A tyrosine, flanked by an asparagine and a glutamate and lying close to an arginine, is the landmark of this site on an acyl-CoA thioesterase from Flavobacteriaceae. An 84-residue helical minibinder is modelled against it. Every structure and outcome here comes from computation, with nothing measured at the bench.

Target sequence: MEKFSIELSVRNYELDVQGIVNNSVYQNYLEHARHQFLHHHGVDFVEFAQNNILLVVKNIEINFKNSLISRDLFKVEVSAEKEGNLKVIFHQDIIRLSDNKLIVSAKVTGVAVKNGRPVAPDSIPQIAKLFTTVVTE

Starting binder: SKKEEEKKRLVEEFKKKQFEEFDKLTKKLPGFAKKVKKEFEKLLDKKIKKIEKYGDNLKEDLEDVSKEDFVYSFIWRALNKANQ

Co-folded model of the target and the binder:
């Protein structure tokens, strides 16, 4: 099955003095892709704020495999699964388009919070949709 | 100079568009918007400064900021911070 992804290119101001993308920039790419993924699945964060619902990031694990350089084109893949009763896990890969090389592998742990208290992500319909997967036979 | 005036115009037009998007996305949260607008401007100005200093093409780099949803990402982070 095709994973959700967005395509981006490296911007010159994102490069360090050695001509490669700074490690902190990869987190920005990952965050942007998560926002697009959530928006694509109908998560409206303004509506969430109005109803005292948040999806809070608790942990980010980023494994840097290779570097991106000027004008590289890449995609950021995003998928989500539930972990235990309270956690949403985003799995994200950054893949260079020219050679399909894995650049970054990431795991982002979120918690749904309603009225200041952690809640099961399945209890929020817009978030529950993120876990709908292809039904196998 | 002529080049400096064009750069100033591009930056001013870009900032106007970013604030228009900020206002659009926060239309239903006016109290929140009022609280965070100064911080938004400060971060936007820092981003623009980095592009002016280290960027290759001002117009293209500013357009890329819009494509990466800088405003949306700011609002997301600010909402999470305000409700913790």
């Amino acid at each position: 099955m095709e994973k959700f992804s967005i395509e981006l290119s490296v911007r010159n101001y994102e490069l360090d003095v050695q001509g490669i993308v700074n490690n902190s920039v990869y987190q920005n790419y990952l965050e942007h892709a998560r926002h697009q993924f959530l928006h694509h699945h109908g998560v409206d964060f303004v509506e969430f704020a109005q109803n005292n619902i948040l999806l809070v990031v608790k942990n980010i694990e980023i494994n840097f495999k290779n570097s991106l350089i000027s004008r590289d084109l890449f995609k950021v893949e995003v998928s989500a699964e539930k972990e235990g009763n309270l956690k949403v896990i985003f799995h994200q890969d950054i893949i260079r388009l020219s050679d399909n090389k894995l650049i970054v592998s990431a795991k982002v742990t979120g918690v749904a919070v309603k009225n200041g208290r952690p809640v099961a992500p399945d209890s929020i319909p817009q978030i529950a949709k993120l876990f709908t997967t292809v039904v196998t036979e | 100079s002529k080049k400096e005036e064009e750069k100033k115009r591009l930056v001013e037009e870009f900032k106007k568009k970013q604030f228009e998007e900020f206002d659009k996305l926060t239309k239903k949260l006016p109290g929140f918007a009022k609280k965070v607008k100064k911080e938004f401007e400060k971060l936007l100005d820092k981003k623009i400064k980095k592009i002016e200093k280290y960027g290759d093409n001002l117009k293209e780099d500013l357009e890329d900021v819009s494509k990466e949803d800088f405003v949306y990402s700011f609002i997301w982070r600010a909402l999470n911070k305000a409700n913790q």

That tyrosine is the target's Y13. The site also takes in a helix bearing E31, H32 and H35, and a nonpolar patch around F45 and L55. Each step tests one or more swaps on the template, the best binder so far.

## Step 1: position 72

Should Y to E at position 72 go into an affinity-maturation round?

Prediction: Optional; binding seems unaffected. In the binder's fourth helix, Y72 rests against the target's H35 and F45. Glutamate keeps only the F45 contact, which suggests the ring is dispensable.

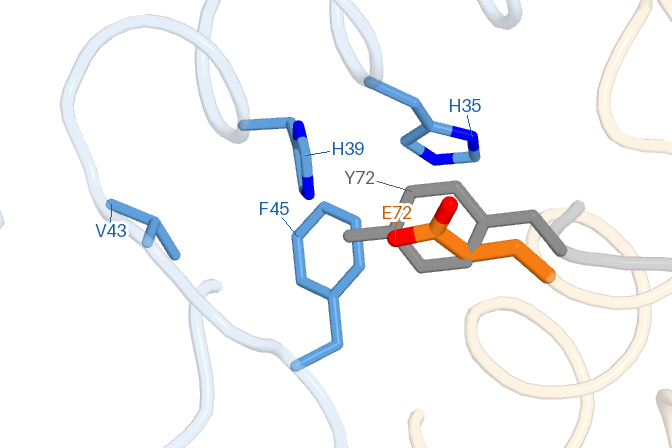
Y to E at position 72 beside the target's H35, H39 and F45, with the old side chain gray, the new one orange and target residues blue. These views use one predicted model apiece and draw its polar contacts as dashes; the discussion ignores those that don't recur across predictions.

## Step 2: position 47

Does K to F at position 47 loosen the binder's hold?

Prediction: No, the hold is about the same. Lysine and phenylalanine both lie against the target's Y13 from the second helix. Elsewhere some contacts form and others break, with no net gain.

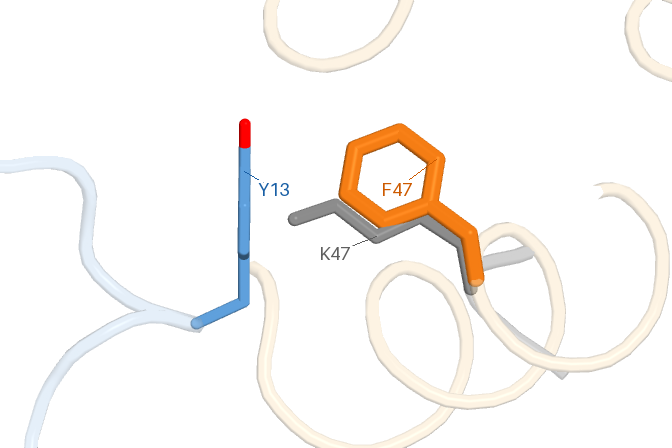
K to F at position 47, with the target's Y13.

## Step 3: position 64

Is there any binding benefit from D to E at position 64?

Prediction: No benefit, no harm. Either acid sits against the target's R11 from the third helix, and the longer one keeps the charge without finding a new partner.

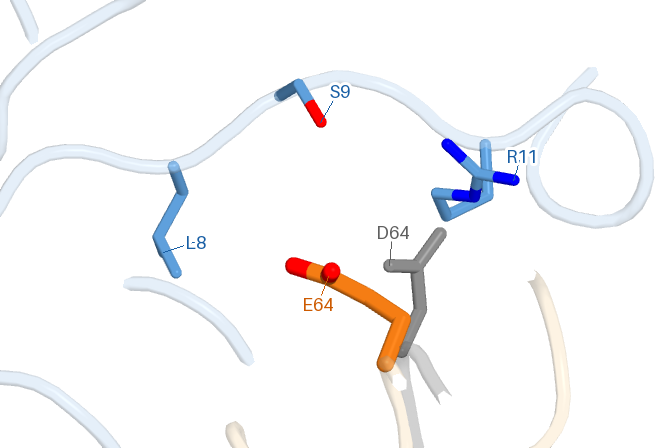
D to E at position 64, with the target's L8, S9 and R11.

## Step 4: position 56

Should D to E at position 56 be avoided?

Prediction: Not necessarily; it is neutral. This binder loop residue keeps its salt bridge to the target's R71 and still touches N12, although the hydrogen bond to N12 goes. That bond appears expendable.

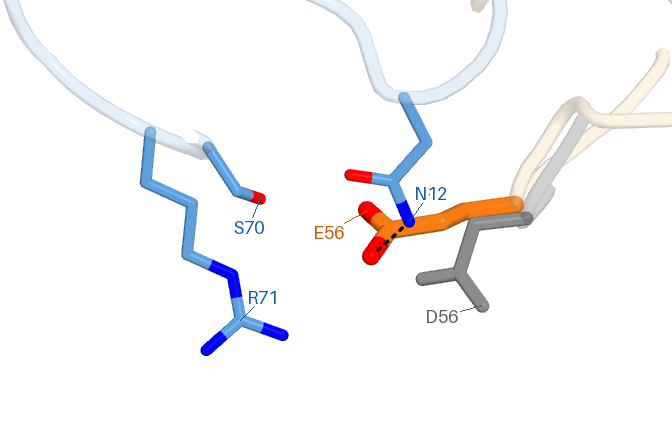
D to E at position 56, with the target's N12, S70 and R71.

## Step 5: position 50

Does K to S at position 50 make the binder stick better?

Prediction: No, binding stays roughly where it is. Long or short, this second-helix side chain only grazes the target's Y13, so there is probably little to lose.

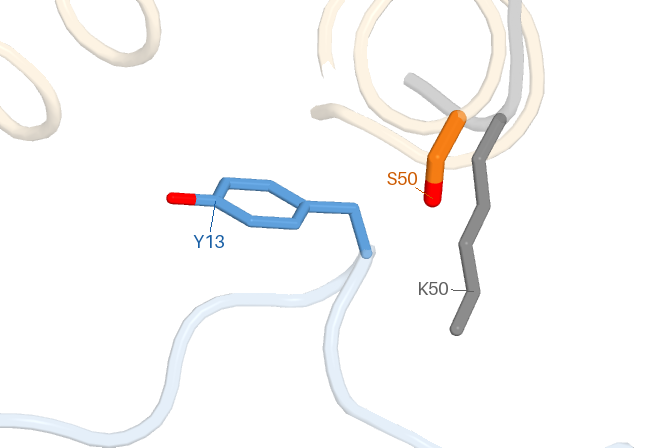
K to S at position 50, with the target's Y13.

## Step 6: positions 51 and 61

Should I to L at position 51, together with D to M at position 61, go forward for maturation?

Prediction: No; the pair seems to undermine binding. In the template, I51 and D61 meet the target's Y13 from the second and third helices. The variant has no reliable modelled placement, so its contacts cannot be read. The altered branching or the loss of an acid near the target's R11 could be responsible, but neither swap is tested alone.

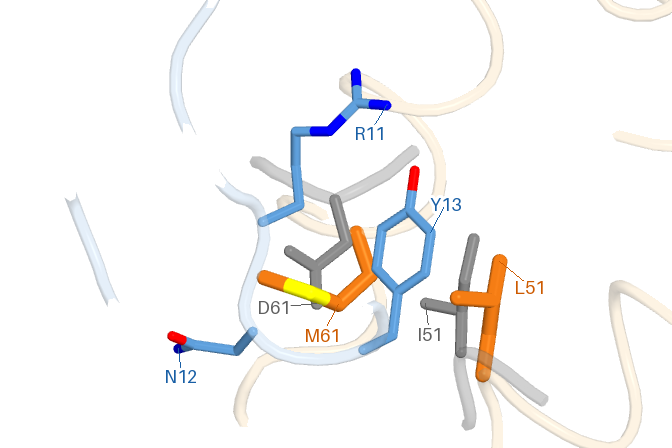
I to L at position 51 and D to M at position 61, with the target's R11, N12 and Y13.

## Step 7: position 68

Does E to K at position 68 reduce the binder's grip?

Prediction: No, the grip becomes far firmer. In the third helix, E68 forms a salt bridge with the target's R11 but sits close to the like-charged E14. Lysine pairs with E14, hydrogen bonds to the backbone of S9 and lies against L8, while the backbone hydrogen bond to H32 remains.

R11 now pairs with the binder's D56, E60 and D61. The likely lesson is that reversing the charge turns repulsion into attraction and frees the arginine for other acids. This design becomes the template.

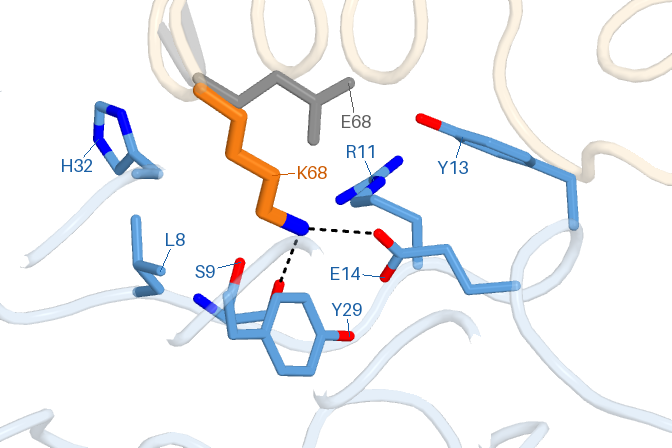
E to K at position 68, with the target's L8, S9, R11, E14 and H32.

## Step 8: position 25

Does binding gain anything from L to Y at position 25?

Prediction: It neither gains nor suffers. From the first helix, leucine only brushes the target's V46, and the larger tyrosine does no more.

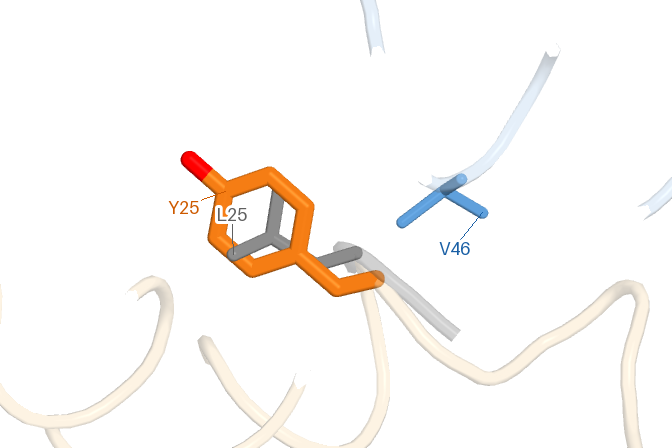
L to Y at position 25, with the target's V46.

## Step 9: position 69

Is D to G at position 69 a swap to avoid?

Prediction: No, it boosts binding. In the loop before the fourth helix, D69 contacts the target's H32 and hydrogen bonds to Q36. Glycine gives up that bond and hardly reaches H32, while the binder's W76 gains contact with the target's L55.

The lost contacts do not explain the improvement. Glycine allows backbone angles that other residues resist, and may let the next helix settle better. The template now carries K68 and G69.

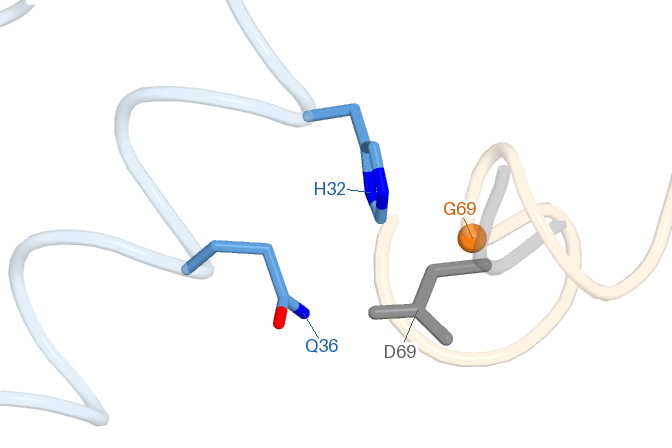
D to G at position 69, with the target's H32 and Q36.

## Step 10: position 51

Would I to V at position 51 attach the binder more tightly?

Prediction: No, binding is essentially unchanged. Valine is smaller but branched like isoleucine, and still reaches the target's Y13. The binder's D64 also picks up a hydrogen bond to Y13, without an overall gain.

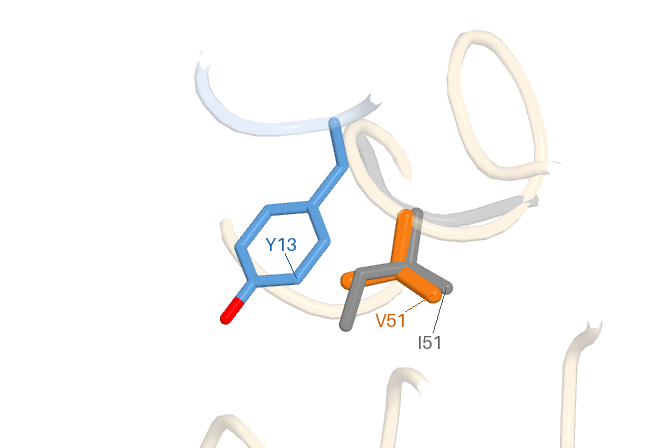
I to V at position 51, with the target's Y13.

## Step 11: position 54

Does Y to D at position 54 belong in a maturation round?

Prediction: It is optional, with little effect on binding. Y54, in the second helix, leans on the target's Y13 and makes a backbone hydrogen bond to N12. Aspartate keeps only the Y13 contact, so neither ring nor bond seems essential.

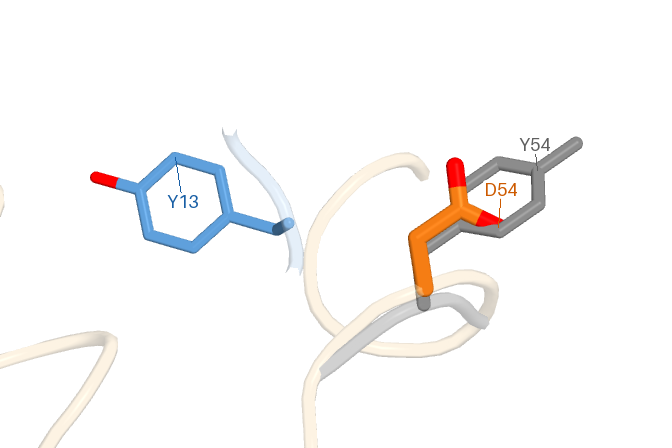
Y to D at position 54, with the target's Y13.

## Step 12: position 29

Does L to R at position 29 weaken the hold on the target?

Prediction: No, the hold is unaffected. The loop leucine touches the target's V46 and Q50. Arginine instead rests on A49 and hydrogen bonds to its backbone, apparently an even trade.

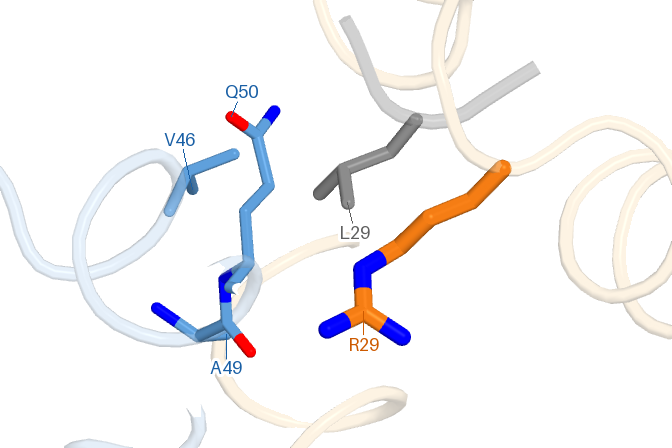
L to R at position 29, with the target's V46, A49 and Q50.

## Step 13: position 47

Is there a benefit in K to R at position 47?

Prediction: None, and no harm to binding either. In this template lysine only skims the target's Y13, while arginine makes fuller contact. As with phenylalanine earlier, a flat group beside that ring seems to add little.

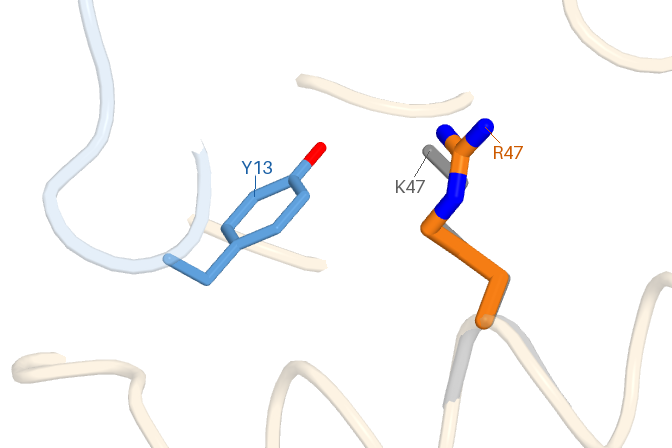
K to R at position 47, with the target's Y13.

## Step 14: position 64

Should a designer steer clear of D to R at position 64?

Prediction: Yes, binding drops sharply. D64 lies against the target's R11 and near the like-charged E14. Arginine forms a salt bridge with E14, hydrogen bonds to the backbone of S9 and touches R11 and Y13, which looks attractive on paper.

But the binder's K68 already serves E14 and S9, and it now loses contact with L8. A bulky positive group may crowd that lysine and repel R11, which would fit the earlier tolerance of glutamate here.

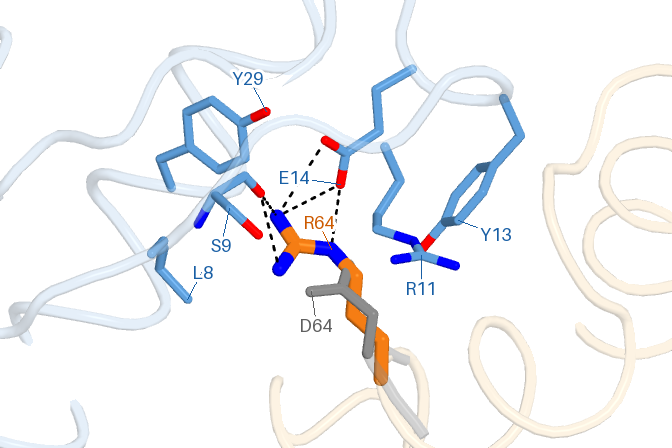
D to R at position 64, with the target's S9, R11, Y13 and E14.

## Step 15: position 72

Does Y to L at position 72 help the binder stick?

Prediction: No, binding stays about level. Leucine keeps the contact with the target's F45 and lets go of H35, much as glutamate does in step 1.

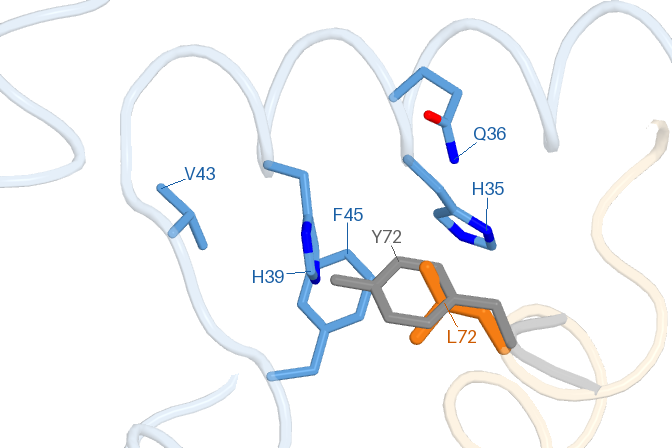
Y to L at position 72, with the target's H35, H39 and F45.

## Step 16: positions 72 and 80

Should Y to E at position 72, with N to Q at position 80, go into affinity maturation?

Prediction: Yes; together they seem to boost binding. E72 retains the tyrosine's contacts with the target's H35 and F45 and adds a hydrogen bond to H39. Further along the fourth helix, N80 scarcely reaches the target's L54, L55 and V56, whereas the longer glutamine hydrogen bonds to the backbone of L55 and V57.

An amide suits the exposed edge of a strand. Still, glutamate is neutral alone only on an earlier template, and glutamine is never tested alone, so the credit stays with the pair. Both are kept.

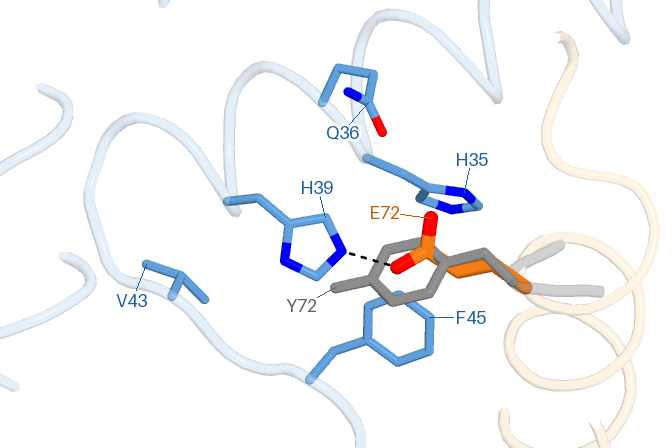
Y to E at position 72, with the target's H35, H39 and F45.

## The resulting binder

The best design carries K68, G69, E72 and Q80. It is predicted to bind far better than the start, with a confidently modelled interface.

Final binder: SKKEEEKKRLVEEFKKKQFEEFDKLTKKLPGFAKKVKKEFEKLLDKKIKKIEKYGDNLKEDLEDVSKKGFVESFIWRALQKANQ

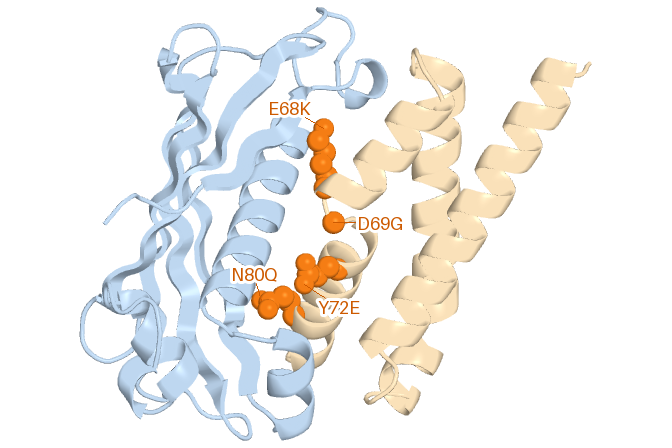
The final complex, with the target pale blue, the binder pale orange and side chains that differ from the start as orange spheres.

## What this target wants

Above all, the predictions favor matched charges: lysine at binder position 68 for the target's E14, and acids at 56, 60 and 61 around R11 and R71. They also favor glycine at 69, and glutamate at 72 together with glutamine at 80 to reach H39 and the strand backbone.

In the model, the binder's W76 covers the target's H35, F45 and L55, and R77 pairs with E31, though neither is tested by a swap. Isoleucine or valine at 51 suits Y13. Positions 25, 29, 47, 50 and 54 tolerate the swaps tried.

The predictions argue against arginine at 64, a return to glutamate at 68, and leucine at 51 combined with methionine at 61.